Designing a nanobody against a bacterial cytosolic protein

The target is a cytosolic protein from Alphaproteobacteria, or possibly one domain of it. Its binding site consists of helices and neighboring loops. Every structure and outcome described here is a computational prediction, with no measurement behind it.

Target sequence: MPRVAEIEPARALRQSPGKALPFLQPLHADSAPYVQDTVGNWLNDASKDQPDWVRSLCAQWSAENPGRATARICQRALRSIKPKP

Starting nanobody: EVQLAESGGGLVEPGGSLRLSCAASGRIENILLMGWGRQAPGKQRELVATITRGGKTNYVDSVKGRFTISRDNAKNTVYLQMNSLKPEDTAVYYCNAAYFDKRGGLELSWGQGTQVTVSS

Computed backbone of the complex, before any changes:
């Protein structure tokens, strides 16, 4: 029988979001809207605990890969830390 | 939930090759990325190769040109072909899957690991 996979809990990733970066990085320019929304939503949740980290990551990704996919991810990620409605 | 079953580790001389396999089962439709990580004694686990659902691959610099990740979509199995192995590649190699649940949480599933030892 295959062994049950070891799962890293979501709260551990929020406390150390850099651990998630190697898994998010390959997806940050993915053309599929589902992937963009999923990555963006995760980053938005992380921004509630680590807003400066998310802000810096989005700035870095936008500079490295200007494009619609990355812009959509970052717009979604940053929606809760915008100063105006 | 996702189950990961790895195999293919072993003892090999420097310059040798090994091929690791990882079969995924369970709720595999939510997996966006699969890959291989490794943990050498006294070090943190590091990701060494990834492959997206669409087949795009990524590698860390230390294994580029020597390791190749691939997938068999029909079997939901990911392979790591490791060529030109060096003693510094000695580690426990873990298969991983990254998937997102309905609430947007990112979950990382890791297998139990398979030992790769490169020694003369």
């Amino acid at each position: 029988m295959p062994r049950v996979a070891e799962i890293e809990p979501a709260r551990a990733l929020r406390q150390s979001p850099g651990k998630a970066l190697p898994f998010l990085q390959p997806l940050h320019a993915d053309s599929a809207p589902y992937v963009q929304d999923t990555v963006g939503n995760w980053l938005n949740d992380a921004s509630k605990d680590q807003p400066d980290w998310v802000r810096s990551l989005c700035a870095q990704w936008s500079a490295e890969n200007p494009g619609r996919a990355t812009a959509r991810i970052c717009q979604r990620a940053l929606r809760s830390i915008k100063p105006k409605p | 939930e996702v189950q990961l079953a790895e195999s293919g580790g072993g003892l090999v001389e420097p310059g040798g090759s090994l091929r690791l396999s990882c079969a995924a089962s369970g709720r595999i439709e939510n997996i966006l990325l699969m890959g291989w990580g490794r943990q050498a004694p006294g070090k943190q686990r590091e990701l060494v190769a990834t492959i997206t659902r669409g087949g795009k691959t990524n590698y860390v610099d230390s294994v580029k040109g020597r390791f190749t990740i691939s997938r068999d979509n029909a079997k939901n199995t990911v392979y790591l072909q490791m060529n030109s192995l060096k003693p510094e590649d000695t580690a426990v190699y873990y298969c991983n899957a990254a998937y997102f649940d309905k609430r947007g949480g990112l979950e990382l599933s890791w297998g139990q690991g398979t030992q790769v030892t490169v020694s003369s």

Residues are numbered sequentially along each chain, not by an antibody scheme. Initially, the binder's CDR1, CDR3 and framework cover target residues including Phe23, Pro26, Leu27, Tyr34 and Trp42. Each trial makes substitutions in the best binder so far, called the parent.

Problem: What happens with isoleucine in place of Leu33 in CDR1 and aspartate in place of Glu107 in CDR3?

Solution: The pair is predicted to be neutral, so the parent stays. Ile33 rests on target Phe23 and Pro26 as leucine does, while Asp107 packs against target Ile7, which glutamate only grazes. Both substitutions preserve side-chain character, which may explain the tolerance.

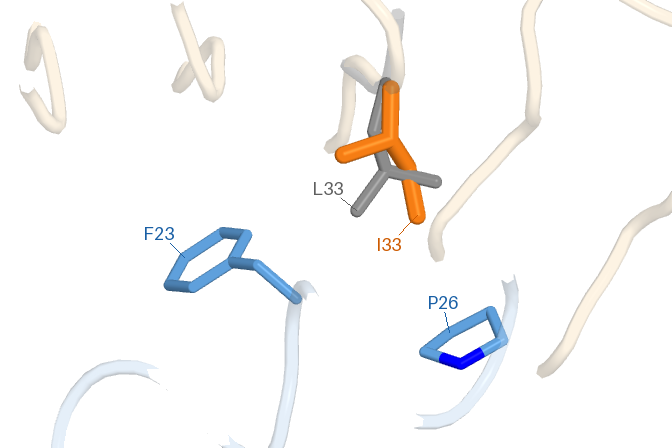
Isoleucine in place of Leu33 near target Phe23 and Pro26, with the old side chain gray, the new one orange and target residues blue. The close-ups each come from a single predicted structure, whose polar contacts are dashed; the text follows the consensus of the predictions, so the two can differ.

Problem: How does the binder fare with lysine in place of Leu32 in CDR1 and proline in place of Ala98 in CDR3?

Solution: It is inferior by the score and is dropped. In the parent, Leu32 meets target Leu27, Tyr34 and Val35, and Ala98 meets target Phe23. The variant cannot be placed reliably. Burying a charge or constraining the backbone could each be responsible.

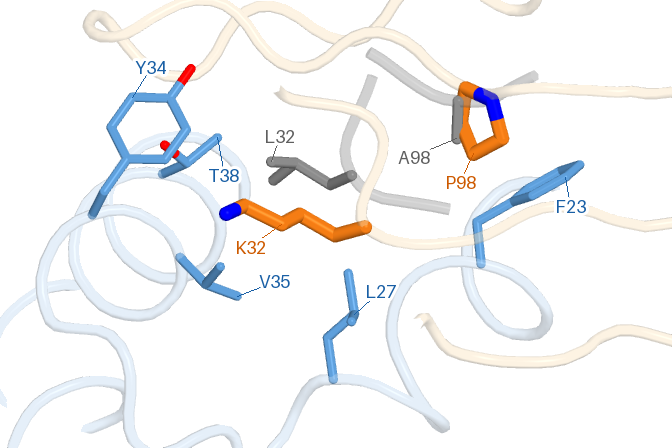
Lysine in place of Leu32 and proline in place of Ala98, with target Phe23, Leu27, Tyr34 and Val35.

Problem: What follows from asparagine in place of Phe100 in CDR3?

Solution: This is predicted to be beneficial and gives a new parent. Phenylalanine lies against target Thr38 and Trp42, whereas asparagine packs against Tyr34 and Thr38 and hydrogen-bonds to the latter. Binder Leu33 also reaches target Leu27. A small amide seems to suit this partly polar spot.

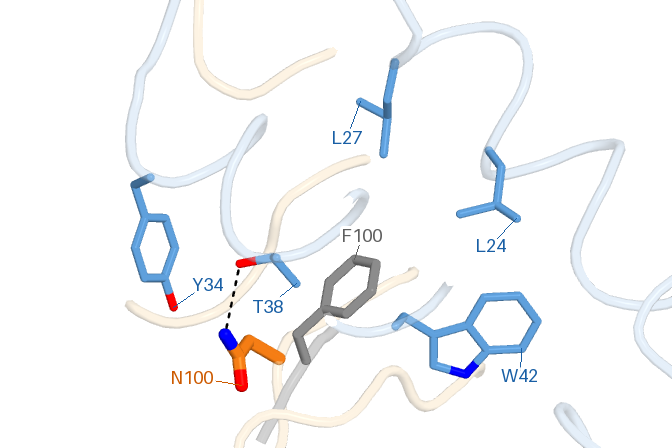
Asparagine in place of Phe100, with target Tyr34, Thr38 and Trp42.

Problem: What about phenylalanine in place of both Leu33 and, in CDR3, Asn96?

Solution: The pair is predicted to be strongly deleterious and is discarded. Both original residues touch target Phe23, and Leu33 also covers Pro26 and Leu27. No dependable pose emerges, perhaps because the rings crowd this patch.

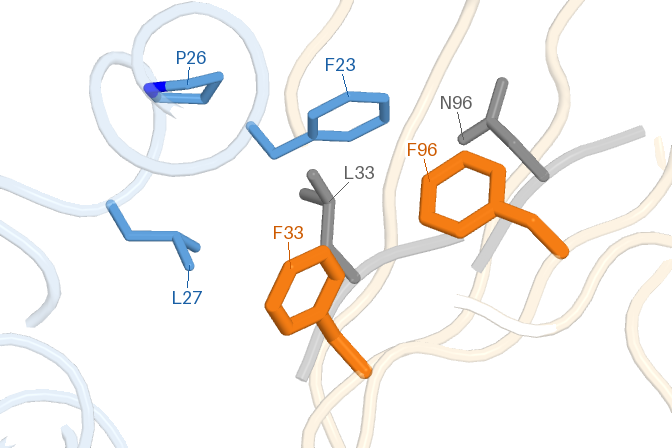
Phenylalanine in place of Leu33 and Asn96, with target Phe23, Pro26 and Leu27.

Problem: What is the effect of histidine in place of Arg53 in CDR2?

Solution: The score is about level, and the parent stands. Arginine's packing against target Tyr34 disappears, and histidine finds no lasting partner. The backbone of binder Asn30 gains a hydrogen bond to that tyrosine, possibly compensating.

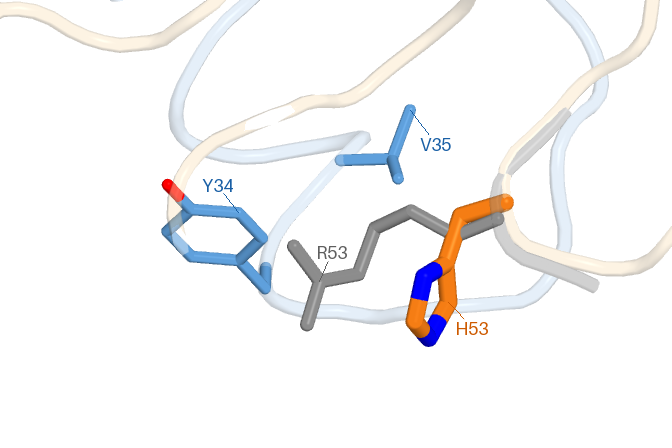
Histidine in place of Arg53, with target Tyr34 and Val35.

Problem: How do glutamate in place of Gly54 in CDR2 and valine in place of Leu108 in CDR3 perform?

Solution: Together they are superior by the score, and both are kept. Where glycine has no stable contact, Glu54 hydrogen-bonds to target Ser31, despite the like charge of target Asp30 nearby. Val108 retains the backbone hydrogen bond with target Glu8 and the packing on Phe23, but no longer packs on Glu8 or Leu13. Neither substitution can take sole credit.

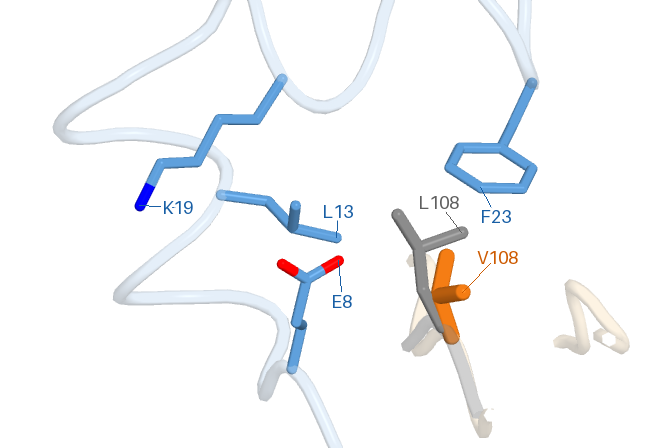
Valine in place of Leu108, with target Glu8, Leu13 and Phe23.

Problem: What comes of phenylalanine in place of Leu32 and glycine in place of Leu106 in CDR3?

Solution: The variant is far inferior by the score and is set aside. In the parent, Leu32 sits against target Leu27, Tyr34 and Thr38, and Leu106 against Leu24 and Trp42. The new pose is uncertain. Added bulk at the first position or lost nonpolar surface at the second may be the cause.

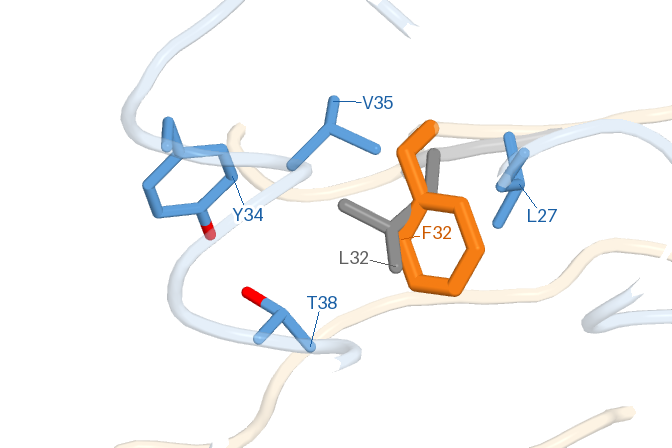
Phenylalanine in place of Leu32, overlaid on the parent's pose, with target Leu27, Tyr34, Val35 and Thr38.

Problem: What happens with phenylalanine in place of Leu33 and proline in place of Asn100?

Solution: A strongly deleterious effect is predicted, and the parent remains. The model gives no trustworthy arrangement. Proline cannot supply asparagine's side-chain hydrogen bond to target Thr38, and phenylalanine may not fit leucine's space over target Phe23, Pro26 and Leu27. Its recurrence makes Phe33 suspect, though it is not tested alone.

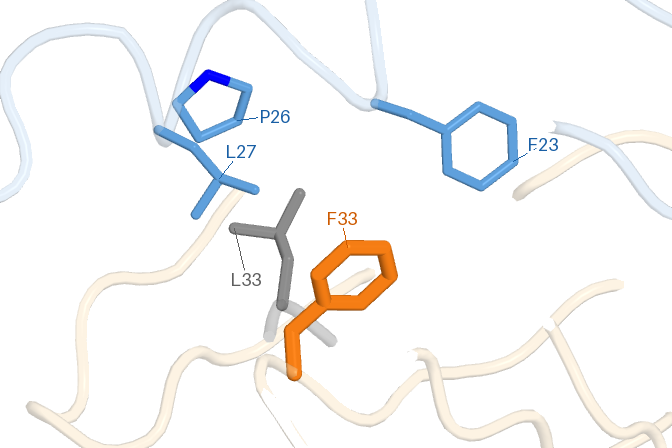
Phenylalanine in place of Leu33, with target Phe23, Pro26 and Leu27.

Problem: How does CDR2 respond to arginine in place of Thr52 and isoleucine in place of Arg53?

Solution: The pair is predicted to be deleterious and is not kept. Thr52 only brushes the target, while Arg52 forms a salt bridge with target Asp30, hydrogen-bonds to the Pro26 backbone and packs on Leu27. Ile53 gives up faint contact with target Tyr34 and Val35, and binder Glu54 loses its bond to target Ser31. These contacts do not clearly explain the decline.

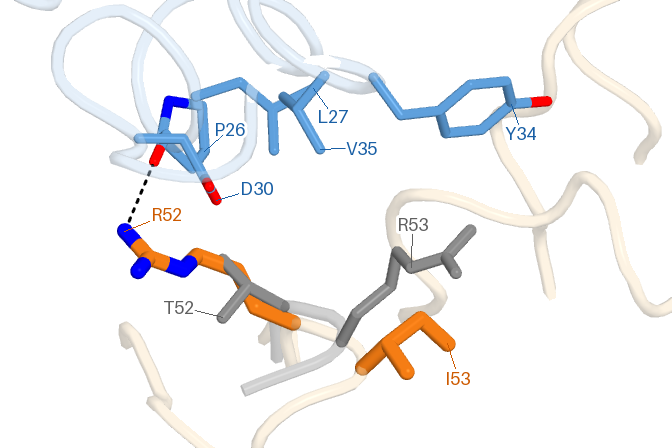
Arginine in place of Thr52 and isoleucine in place of Arg53, with target Pro26, Leu27, Asp30 and Tyr34.

Problem: What results from valine in place of Asn58 in CDR2 and leucine in place of Ala98?

Solution: The combination is predicted to be beneficial and becomes the parent. Val58 packs against target Pro26, which asparagine scarcely reaches, and Leu98 keeps alanine's contact with target Phe23. Binder Thr52 gains packing on target Leu27, although Asn100 and Leu106 lose theirs on target Tyr34 and Leu24, respectively. Fuller coverage of the nonpolar patch plausibly explains the joint gain.

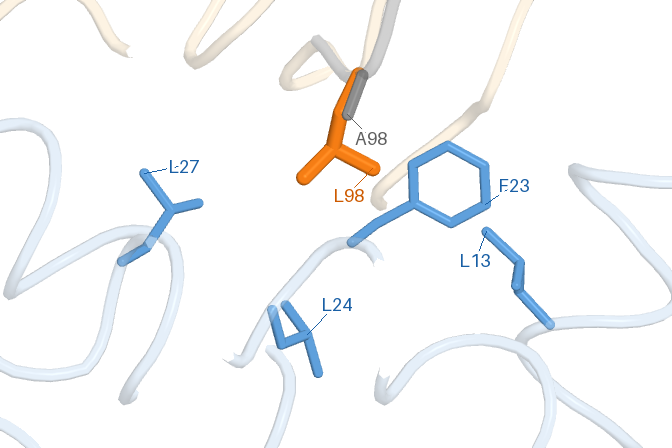
Leucine in place of Ala98, with target Leu13, Phe23, Leu24 and Leu27.

Problem: What does glutamine in place of Glu54 do?

Solution: It is predicted to be neutral, so glutamate stays. The amide removes the like charge beside target Asp30, but also loses the packing there and the hydrogen bonds to target Ser31. Binder Asn100 gains a bond to target Tyr34. These effects may roughly cancel.

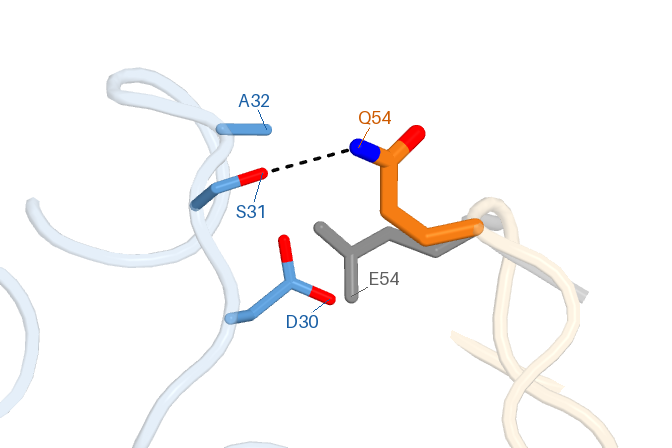
Glutamine in place of Glu54, with target Asp30 and Ser31.

Problem: How does threonine in place of Val108 compare?

Solution: It is inferior by the score, and valine is retained. In this parent, valine touches target Leu13 and Phe23. Threonine keeps only Phe23, and binder Trp110 loses its packing on that ring. The shapes are similar, so the hydroxyl probably suits these nonpolar surroundings poorly.

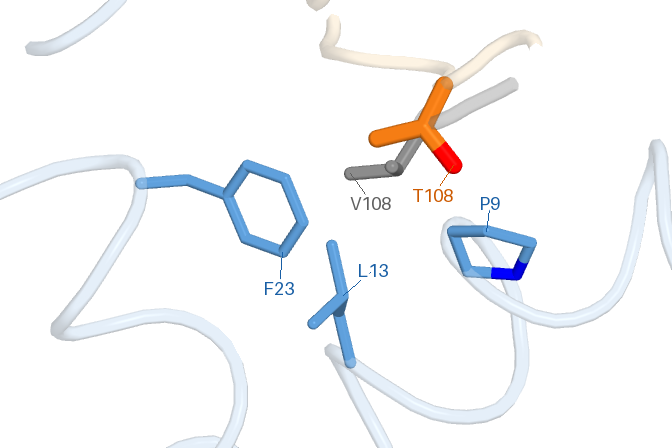
Threonine in place of Val108, with target Pro9, Leu13 and Phe23.

Problem: What about aspartate in place of Thr52 and leucine in place of Tyr99 in CDR3?

Solution: This pair is predicted to be strongly deleterious and is dropped. Asp52 trades packing on target Pro26 and Leu27 for a negative charge near target Asp30, and binder Leu33 and Glu54 lose contacts too. Repulsion is plausible, but position 99, which makes no consistent target contact either way, could matter through loop shape.

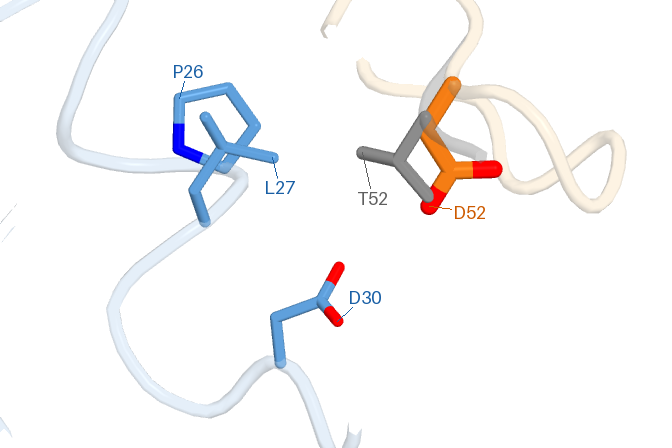
Aspartate in place of Thr52, with target Pro26, Leu27 and Asp30.

Problem: What follows from tyrosine in place of Leu33 and phenylalanine in place of Leu106?

Solution: By the score, the variant is far inferior, leaving the parent unchanged. Tyr33 keeps leucine's partners and adds a hydrogen bond to the target Phe23 backbone. Phe106 stays on target Trp42 and exchanges Thr38 for Leu13 and Leu24. Binder Thr52 loses its packing on target Pro26 and Leu27, which hints at crowding but hardly explains so large a drop.

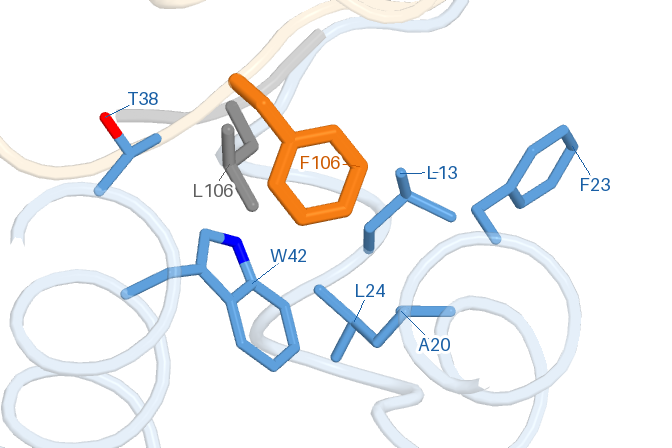
Phenylalanine in place of Leu106, with target Leu13, Leu24, Thr38 and Trp42.

Problem: What is the effect of aspartate in place of Val108?

Solution: The prediction is strongly deleterious, so valine stays. Aspartate leaves target Leu13 and Phe23 and merely skims Pro9 and Ala10. The binder shifts, with Leu33 losing target Pro26 and Trp110 losing target Glu6 and Phe23. A charge appears even less welcome here than a hydroxyl.

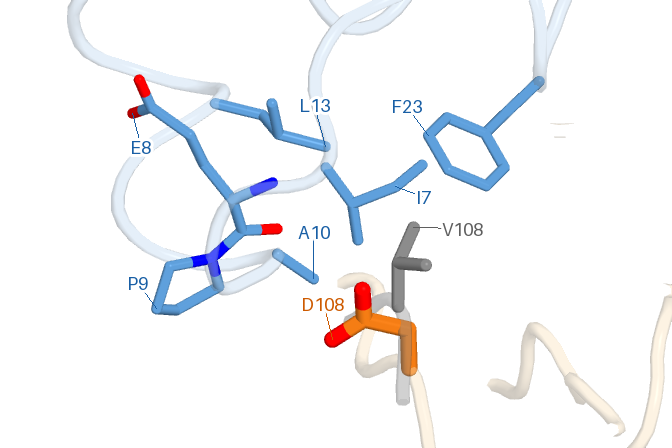
Aspartate in place of Val108, with target Pro9, Ala10, Leu13 and Phe23.

Problem: How does the binder fare with proline in place of Leu106?

Solution: It is superior by the score and is carried forward. The pose shifts, with proline keeping target Trp42 and exchanging Thr38 for Pro9 and Ala10. Binder Leu32 and Leu98 now reach Trp42, and Asn100 hydrogen-bonds to target Tyr34, while Trp110 leaves target Glu6. The compact ring may stiffen CDR3 in a shape that fits around Trp42.

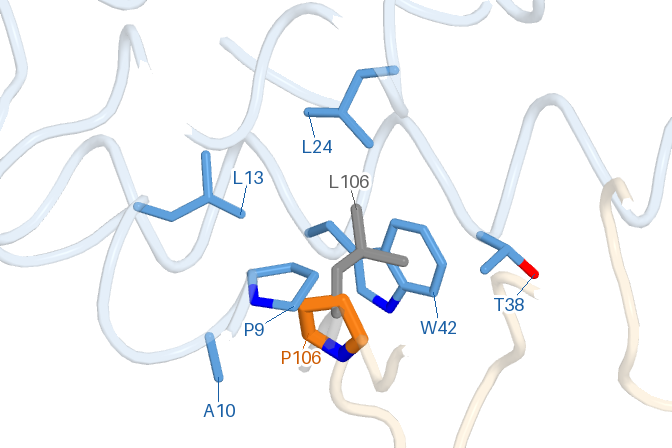
Proline in place of Leu106, with target Pro9, Ala10, Thr38 and Trp42.

This last variant is the best overall, far superior to the start by the score and with a confidently predicted interface. It carries the substitutions to Glu54, Val58, Leu98, Asn100, Pro106 and Val108.

Final nanobody: EVQLAESGGGLVEPGGSLRLSCAASGRIENILLMGWGRQAPGKQRELVATITREGKTVYVDSVKGRFTISRDNAKNTVYLQMNSLKPEDTAVYYCNALYNDKRGGPEVSWGQGTQVTVSS

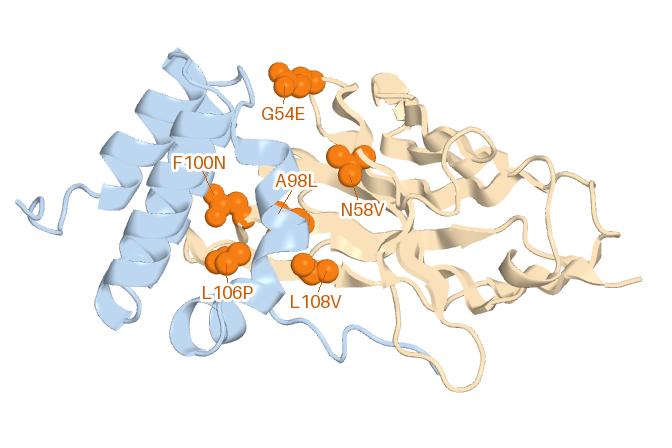
The final complex, with the target pale blue, the binder pale orange and side chains that differ from the start as orange spheres.

The predictions favor aliphatic side chains over target Phe23, Pro26, Leu27 and Trp42: binder Leu32, Leu33, Val58, Leu98 and Val108, supported by framework Leu47 and Trp110, with Pro106 against target Pro9, Ala10 and Trp42. At the polar edges, they favor Asn100, which ultimately hydrogen-bonds to target Tyr34 and Trp42, and accept glutamate or glutamine at binder position 54 beside target Ser31.

They most clearly disfavor threonine or aspartate at binder position 108. Aromatic rings at 32, 33, 96 or 106, lysine at 32, charges at 52, proline at 98 or 100 and glycine at 106 also look best avoided, although each appears only alongside another substitution.